# Nanobody replacements against an HTH arsR-type domain-containing protein

Target, an HTH arsR-type domain-containing protein: MDSVELLLHPVRLRIVQTFLGDRTLTTSELSAELDDIPPGSLYRHVARMVDAEVLEIVAERRIRGTIERTYRLRLTAAQITPEQLATMSTEDHRRAFTAFVAGLLADFDRYLERDEIDYVRDGVGYRVAGMWLDDAEFIEFIEDLSRVVAPRLANGPAPGRVRRTVRTFHIPAGPDPTPEPPATDERE

Starting nanobody (VHH): DVQLVESGGGLVQPGGSLRLSCAASGDTSGLFSMGWYRQAPGKQRELVATIRISGRTNYADSVKGRFTISRDNAKNTVYLQMNSLRPEDTAVYYCNAYKLLGGWAAKDYWGQGTLVTVSS

Structure prediction before any mutation:
Amino acid sequence: MDSVELLLHPVRLRIVQTFLGDRTLTTSELSAELDDIPPGSLYRHVARMVDAEVLEIVAERRIRGTIERTYRLRLTAAQITPEQLATMSTEDHRRAFTAFVAGLLADFDRYLERDEIDYVRDGVGYRVAGMWLDDAEFIEFIEDLSRVVAPRLANGPAPGRVRRTVRTFHIPAGPDPTPEPPATDERE
Amino acid sequence: DVQLVESGGGLVQPGGSLRLSCAASGDTSGLFSMGWYRQAPGKQRELVATIRISGRTNYADSVKGRFTISRDNAKNTVYLQMNSLRPEDTAVYYCNAYKLLGGWAAKDYWGQGTLVTVSS
């Protein structure tokens, strides 16, 4: 199973997202966080992800005659490369985007179930920007984001740390046909 | 993988000039910024200069006005022109390239280094 096949399946994408942040989770903990997914289905997906070496078993313990396993994500194996993105069909991209949004909705619903919430301290925000960038400027912007984010991904769980998630989605928005730049073909 | 090969180091007198080059080969898709770092004996590696694919540059204060970084994107090659060299510029100079691998994963690639010695 390659990472494209993995991320095109909504349940497996949600499992990947649950493990982000260098987490280790038991099967019970995973099932509790993904409680809208039947346990049998969840465990079959976990087994496939272990076989594909996207998840790894990092501990086992015996509980009343059964084995409880603890898992961790192999982050590099869960990446879609630019080459893989280029080969995906339009329908594949629709499925991937739907899974991305569904995961966000599920996470926010779980967040809203907390007994006490401080939205501002927690950093909740609905942030949208439109930016006019040429290709080189856009590449530079993506590099800047990577340099902000990537070092923090090296942090593991520790006392006083709270797991925080950030999702980004970038697409070109064609010229605004009204009332934006002169849409004259002479610029062509 | 990306391989970075530096050239142009050597021995030079104070006040002299050298030009370093670094060529990237292998899987060079997705290279972002390139740059030069240096490490003198007993010291930590420090930034000298960077250049983005856009041509935007950044320099350490200690080299501003004396060093110039430039880049040929078609050849995936970065250059460091070093003028008015001083004994404190003596170091191993390392080429660096930053590459986005997918998602938020990124990697710095490093060359083997080229020695620059400024001494009379």

Residues are numbered sequentially along each chain, without an antibody numbering scheme. The site centers on a helical stretch of the target from A136 to L153, which presents acidic E140, E143 and D144 alongside nonpolar I139, I142, L145 and V149. Target residues V166 and T168 and a segment from L75 to E83 lie nearby. The nanobody's CDR1 and CDR2 face the acidic part of the helix, while CDR3 extends toward V149 and Q79.

Every structure and binding effect described here is computed, with no measurement behind it. Each design is compared with the reference, the best design up to that point, which is initially the starting nanobody.

## R52S

Binder R52, in CDR2, forms salt bridges with target E143 and D144, packs against E140 and hydrogen-bonds to the E140 backbone. With serine here, predicted affinity is much lower, and the complex has no reliable pose. A short, neutral side chain probably cannot reach or balance the acidic cluster.

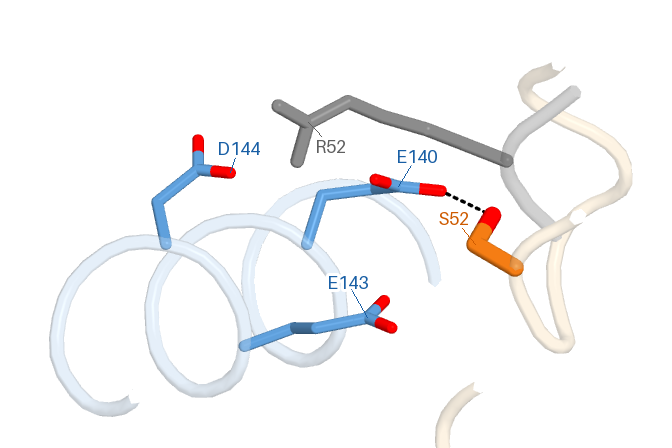
R52S near target E140, E143 and D144, with the old side chain gray, the new one orange and target residues blue. Only one of the repeated predictions is pictured each time, with dashes for its possible hydrogen bonds; a bond that most other predictions lack is treated as absent in the text.

## S33P/Y98T

In CDR1, S33 hydrogen-bonds to target E143 and R147, and its backbone also bonds to E143. In CDR3, Y98 lies against target E143, S146 and R147 and hydrogen-bonds to S146. Predicted affinity falls sharply for this pair, leaving the binding geometry uncertain. Proline lacks a backbone NH and threonine lacks the broad ring, so either replacement could be responsible.

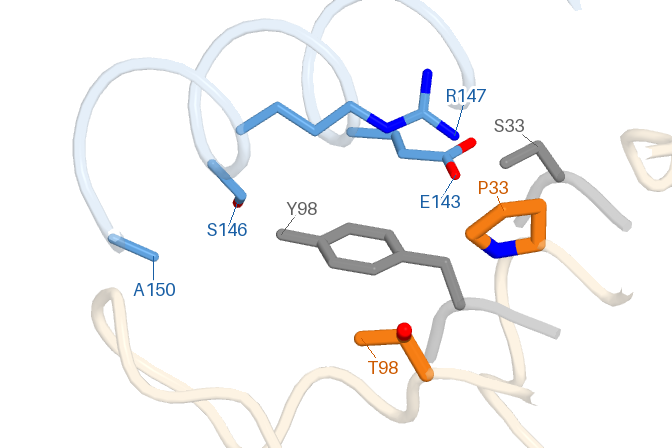
S33P/Y98T with target E143, S146, R147 and A150.

## S33R/A106Q

This design replaces S33, the partner of target E143 and R147, and CDR3 residue A106, which only grazes target S146. The result is far lower predicted affinity and no dependable placement. Arginine may be too long for the serine's space and could be repelled by R147, although the glutamine may also contribute.

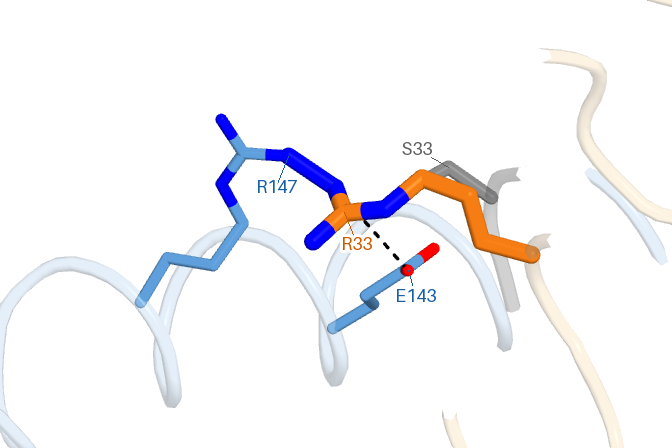
The S33R replacement with target E143 and R147.

## L100Y

L100, in CDR3, makes only faint contact with target I142 and S146. Tyrosine leaves predicted affinity essentially unchanged. The new ring packs against target P82, but binder Y98 loses its hydrogen bond to S146 and binder W104 loses its packing on the same residue. The gain and losses may cancel, and the reference keeps L100.

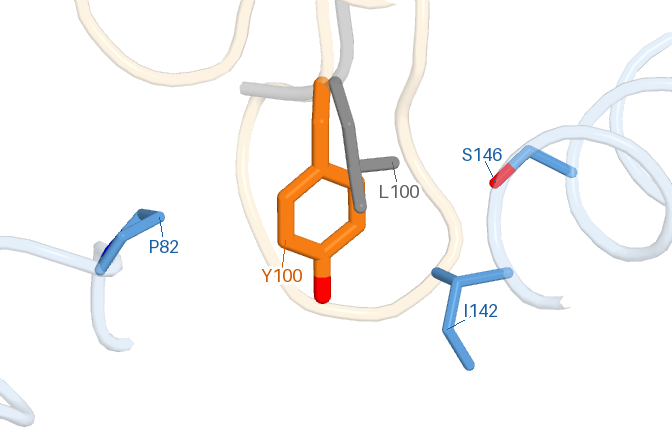
L100Y with target P82, I142 and S146.

## F32Y/S33K

F32, in CDR1, rests on target I139, I142 and E143, next to the hydrogen bonds from S33 to E143 and R147. Replacing both gives much lower predicted affinity, with no trustworthy pose. Tyrosine may bring a hydroxyl into a largely nonpolar contact, and lysine may crowd the helix. Their effects cannot be separated here.

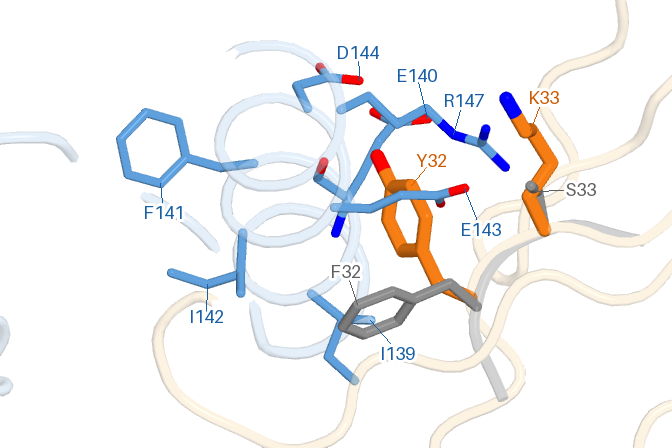
F32Y/S33K laid onto the reference pose, with target I139 through D144 and R147.

## F32P/S33Q

The same CDR1 pair changes, with F32 packed on the target's I139, I142 and E143, and S33 bonded to E143 and R147. Predicted affinity is lower, and the nanobody cannot be placed with confidence. Proline removes the aromatic surface and constrains the loop, while glutamine moves the polar group farther out. Either could disturb the fit.

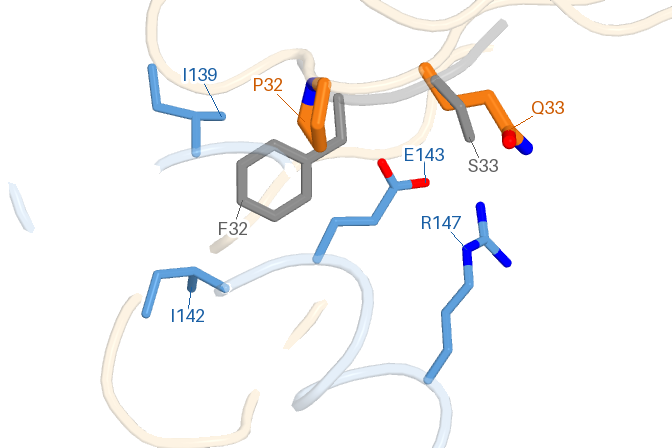
F32P/S33Q with target I139, I142, E143 and R147.

## R52N

Asparagine replaces the CDR2 arginine that engages target E140, E143 and D144. This design has lower predicted affinity and an unresolved pose. Asparagine can donate hydrogen bonds but, like serine, is short and uncharged. Both results suggest that the position needs arginine's reach, its charge, or both.

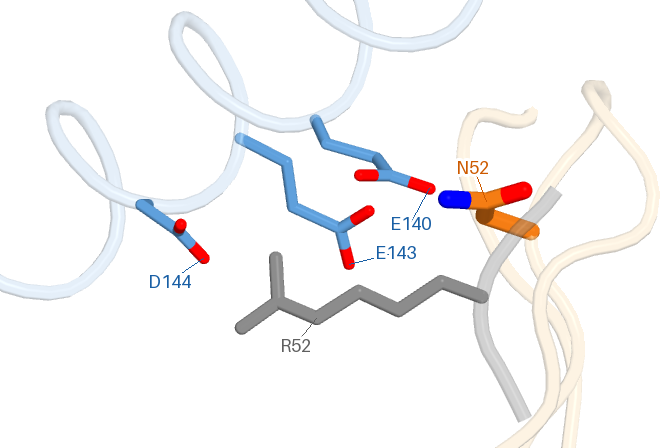
R52N with target E140, E143 and D144.

## S33R/L101Q

The replacement of S33, which bonds to target E143 and R147, is paired with one at L101, a CDR3 residue that brushes target T81 and P82. Predicted affinity drops far below that of the reference, and no convincing pose emerges. Both designs containing R33 fare similarly, which casts suspicion on the arginine, though neither isolates it.

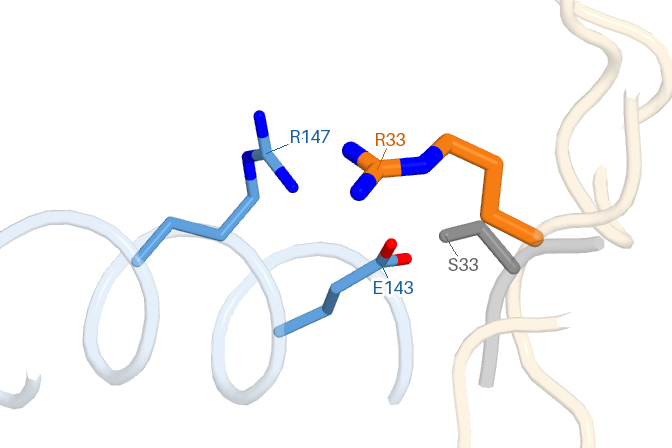
The S33R replacement beside target E143 and R147.

## Y98L

Here Y98 changes alone, giving up the side chain that covers target E143, S146 and R147 and hydrogen-bonds to S146. Leucine makes predicted affinity much lower, with no well-defined complex. Since L100Y loses the S146 bond at no net cost, the flat ring may matter more than that bond. Neither leucine nor the earlier threonine offers a comparable surface.

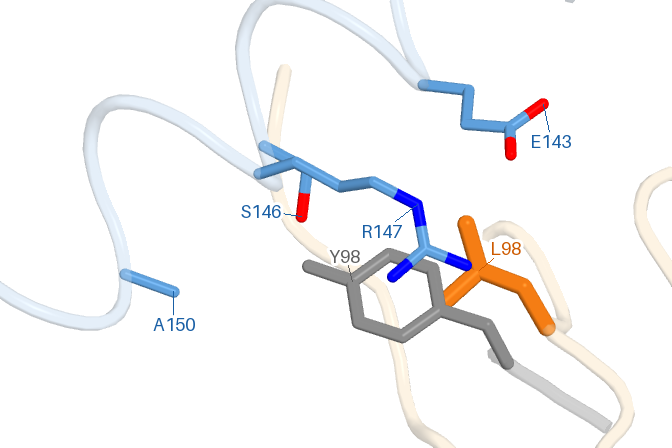
Y98L with target E143, S146, R147 and A150.

## R56K

R56, in CDR2, forms a salt bridge with target E140. Predicted affinity is about the same with lysine, although K56 makes no persistent target contact. This bridge therefore seems dispensable, perhaps because binder R52 and S54 also engage E140. The reference retains R56.

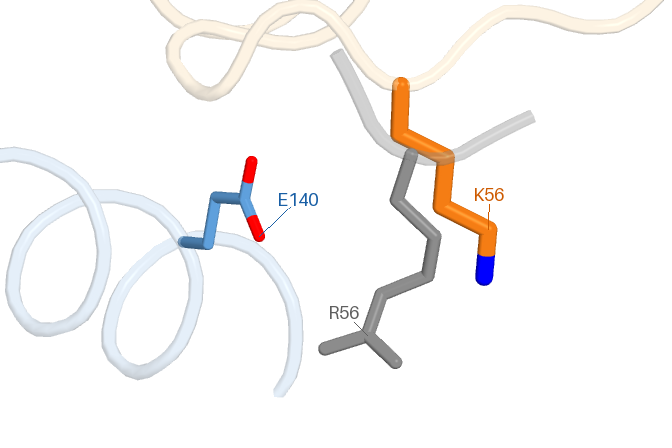
R56K with target E140.

## L100V/L101F

These neighboring CDR3 leucines touch the target lightly, L100 at I142 and S146, and L101 at T81 and P82. Together the replacements lower predicted affinity and leave the pose in doubt. The slight original contacts do not explain the loss, and it cannot be assigned to either residue.

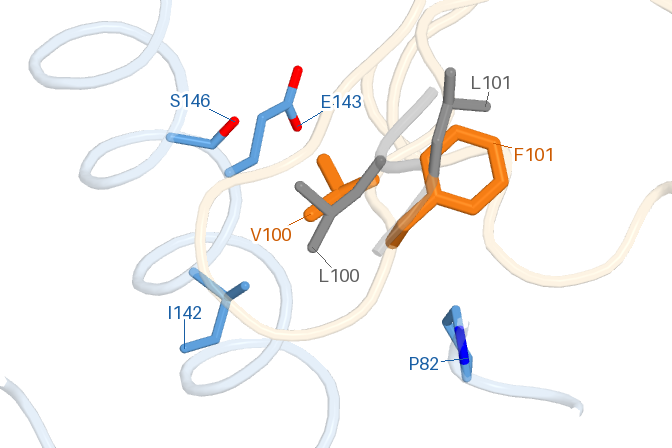
L100V/L101F with target P82, I142, E143 and S146.

## S33Y

S33, with its hydrogen bonds to target E143 and R147, is now the only residue replaced. Predicted affinity is far lower, and the model settles on no reliable arrangement. Tyrosine keeps a hydroxyl but holds it at the end of a bulky ring. Together with the proline, arginine, lysine and glutamine designs, this suggests a tight space suited to a small polar residue with a free backbone NH.

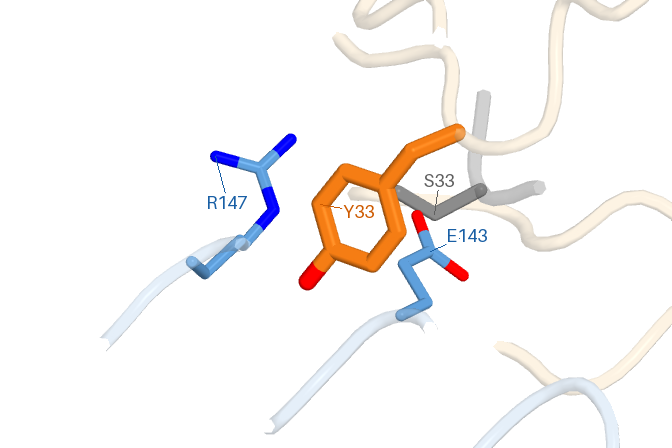
S33Y with target E143 and R147.

## A105L

A105, in CDR3, has no lasting contact with the target. With leucine, predicted affinity is higher. L105 packs against target L75, T76 and Q79, probably burying surface that alanine is too short to reach. Elsewhere, binder S29 gains a hydrogen bond to target E83, and binder W104 stops packing on S146. This design becomes the reference.

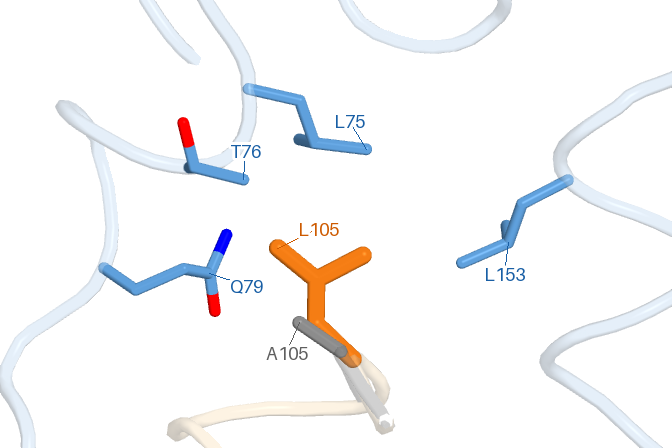
A105L with target L75, T76, Q79 and L153.

## W104S

In the reference carrying A105L, CDR3 residue W104 sits against target L145, V149 and T168. Serine brings a large fall in predicted affinity and no credible pose. The likely cause is that a small polar side chain leaves this mostly nonpolar patch uncovered. The reference is unchanged.

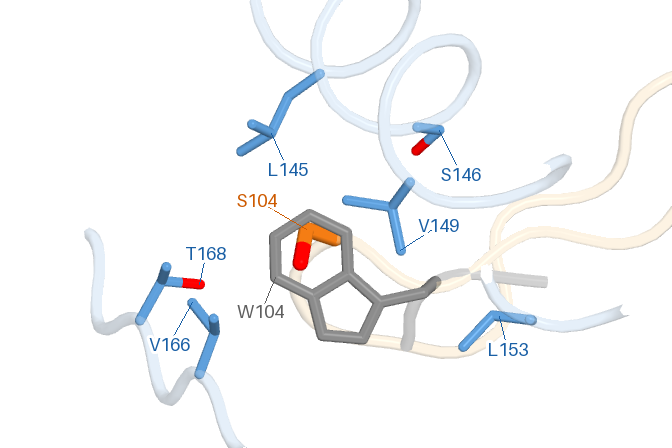
W104S with target L145, S146, V149, L153, V166 and T168.

## G102A/W104F

G102, in CDR3, skims target Q79, I80, T81 and P82, while W104 packs on L145, V149 and T168. The pair raises predicted affinity. A102 now packs against Q79 and T81, and F104 keeps the tryptophan's partners. The backbone of binder S54 also gains a hydrogen bond to target E140.

Some contacts disappear: binder Y98 no longer bonds to S146, the G103 backbone no longer bonds to Q79, and L105 stops packing on Q79. The added methyl may fill a gap or stiffen the loop, and the smaller ring may fit more easily, but neither replacement can be credited alone. Both join A105L in the reference.

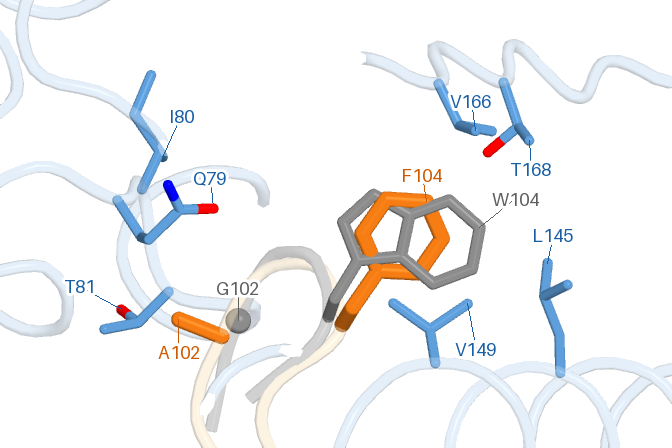
G102A/W104F with target Q79, I80, T81, L145, V149, V166 and T168.

## S54K

S54, in CDR2, hydrogen-bonds to target E140 through both its side chain and its backbone. Predicted affinity is much lower with lysine. The nanobody adopts a different pose, in which K54 packs on target P151 and A154 and bonds to the P151 backbone. Lysine's charge would complement E140, but its length probably prevents the close approach that serine allows. S54 stays in the reference.

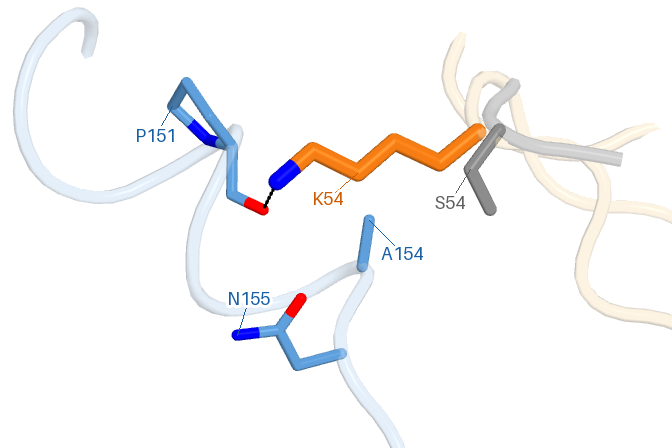
S54K with target P151, A154 and N155, showing the old binder laid onto the new pose.

## L100Y with G102A/W104F/A105L

In the current reference, L100 makes marginal contact with target P82 and S146. This time tyrosine gives higher predicted affinity. Y100 packs on both P82 and I142, spanning the two target segments.

In the starting nanobody, the same replacement packed only on P82 and cost contacts to S146 that this reference already lacks. The altered CDR3 may also position the ring better. L100Y is carried forward.

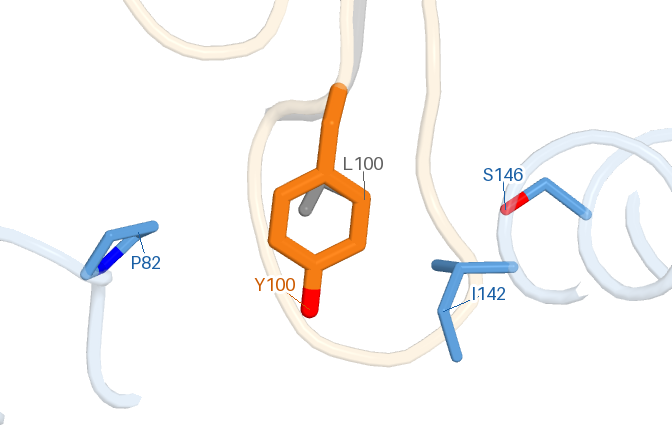
L100Y with target P82, I142 and S146.

## The resulting nanobody

The best design overall carries L100Y/G102A/W104F/A105L, all in CDR3. Its predicted affinity is much higher than that of the starting nanobody, and its modelled interface is moderately confident.

Final sequence: DVQLVESGGGLVQPGGSLRLSCAASGDTSGLFSMGWYRQAPGKQRELVATIRISGRTNYADSVKGRFTISRDNAKNTVYLQMNSLRPEDTAVYYCNAYKYLAGFLAKDYWGQGTLVTVSS

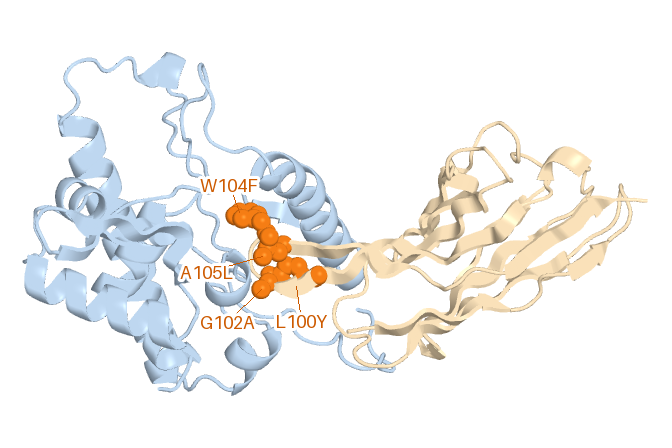
The whole final complex, with the target pale blue, the binder pale orange and side chains that differ from the start as orange spheres.

## What the target wants from a binder

At the acidic part of the helix, the predictions favor a long, positive R52 against target E140, E143 and D144, with small hydrogen-bonding serines at binder positions 33 and 54. Binder F32 and I53 add nonpolar packing around target I139, though neither was replaced alone. The salt bridge from binder R56 appears optional.

In CDR3, the predictions favor aromatic side chains: Y98 over target E143 and R147, Y100 between P82 and I142, and a ring at position 104 on L145, V149 and T168, with phenylalanine in the best design. Binder L105 extends the packing to target L75, T76 and Q79, and A102 fits against Q79 and T81. The benefit of Y100 appears to depend on the rest of the loop.

The predictions disfavor short neutral residues at binder position 52, leucine in place of the ring at 98, and serine at 104. They also disfavor bulky residues at 33 and lysine at 54, where a positive charge does not seem to make up for a poor fit against the acidic surface.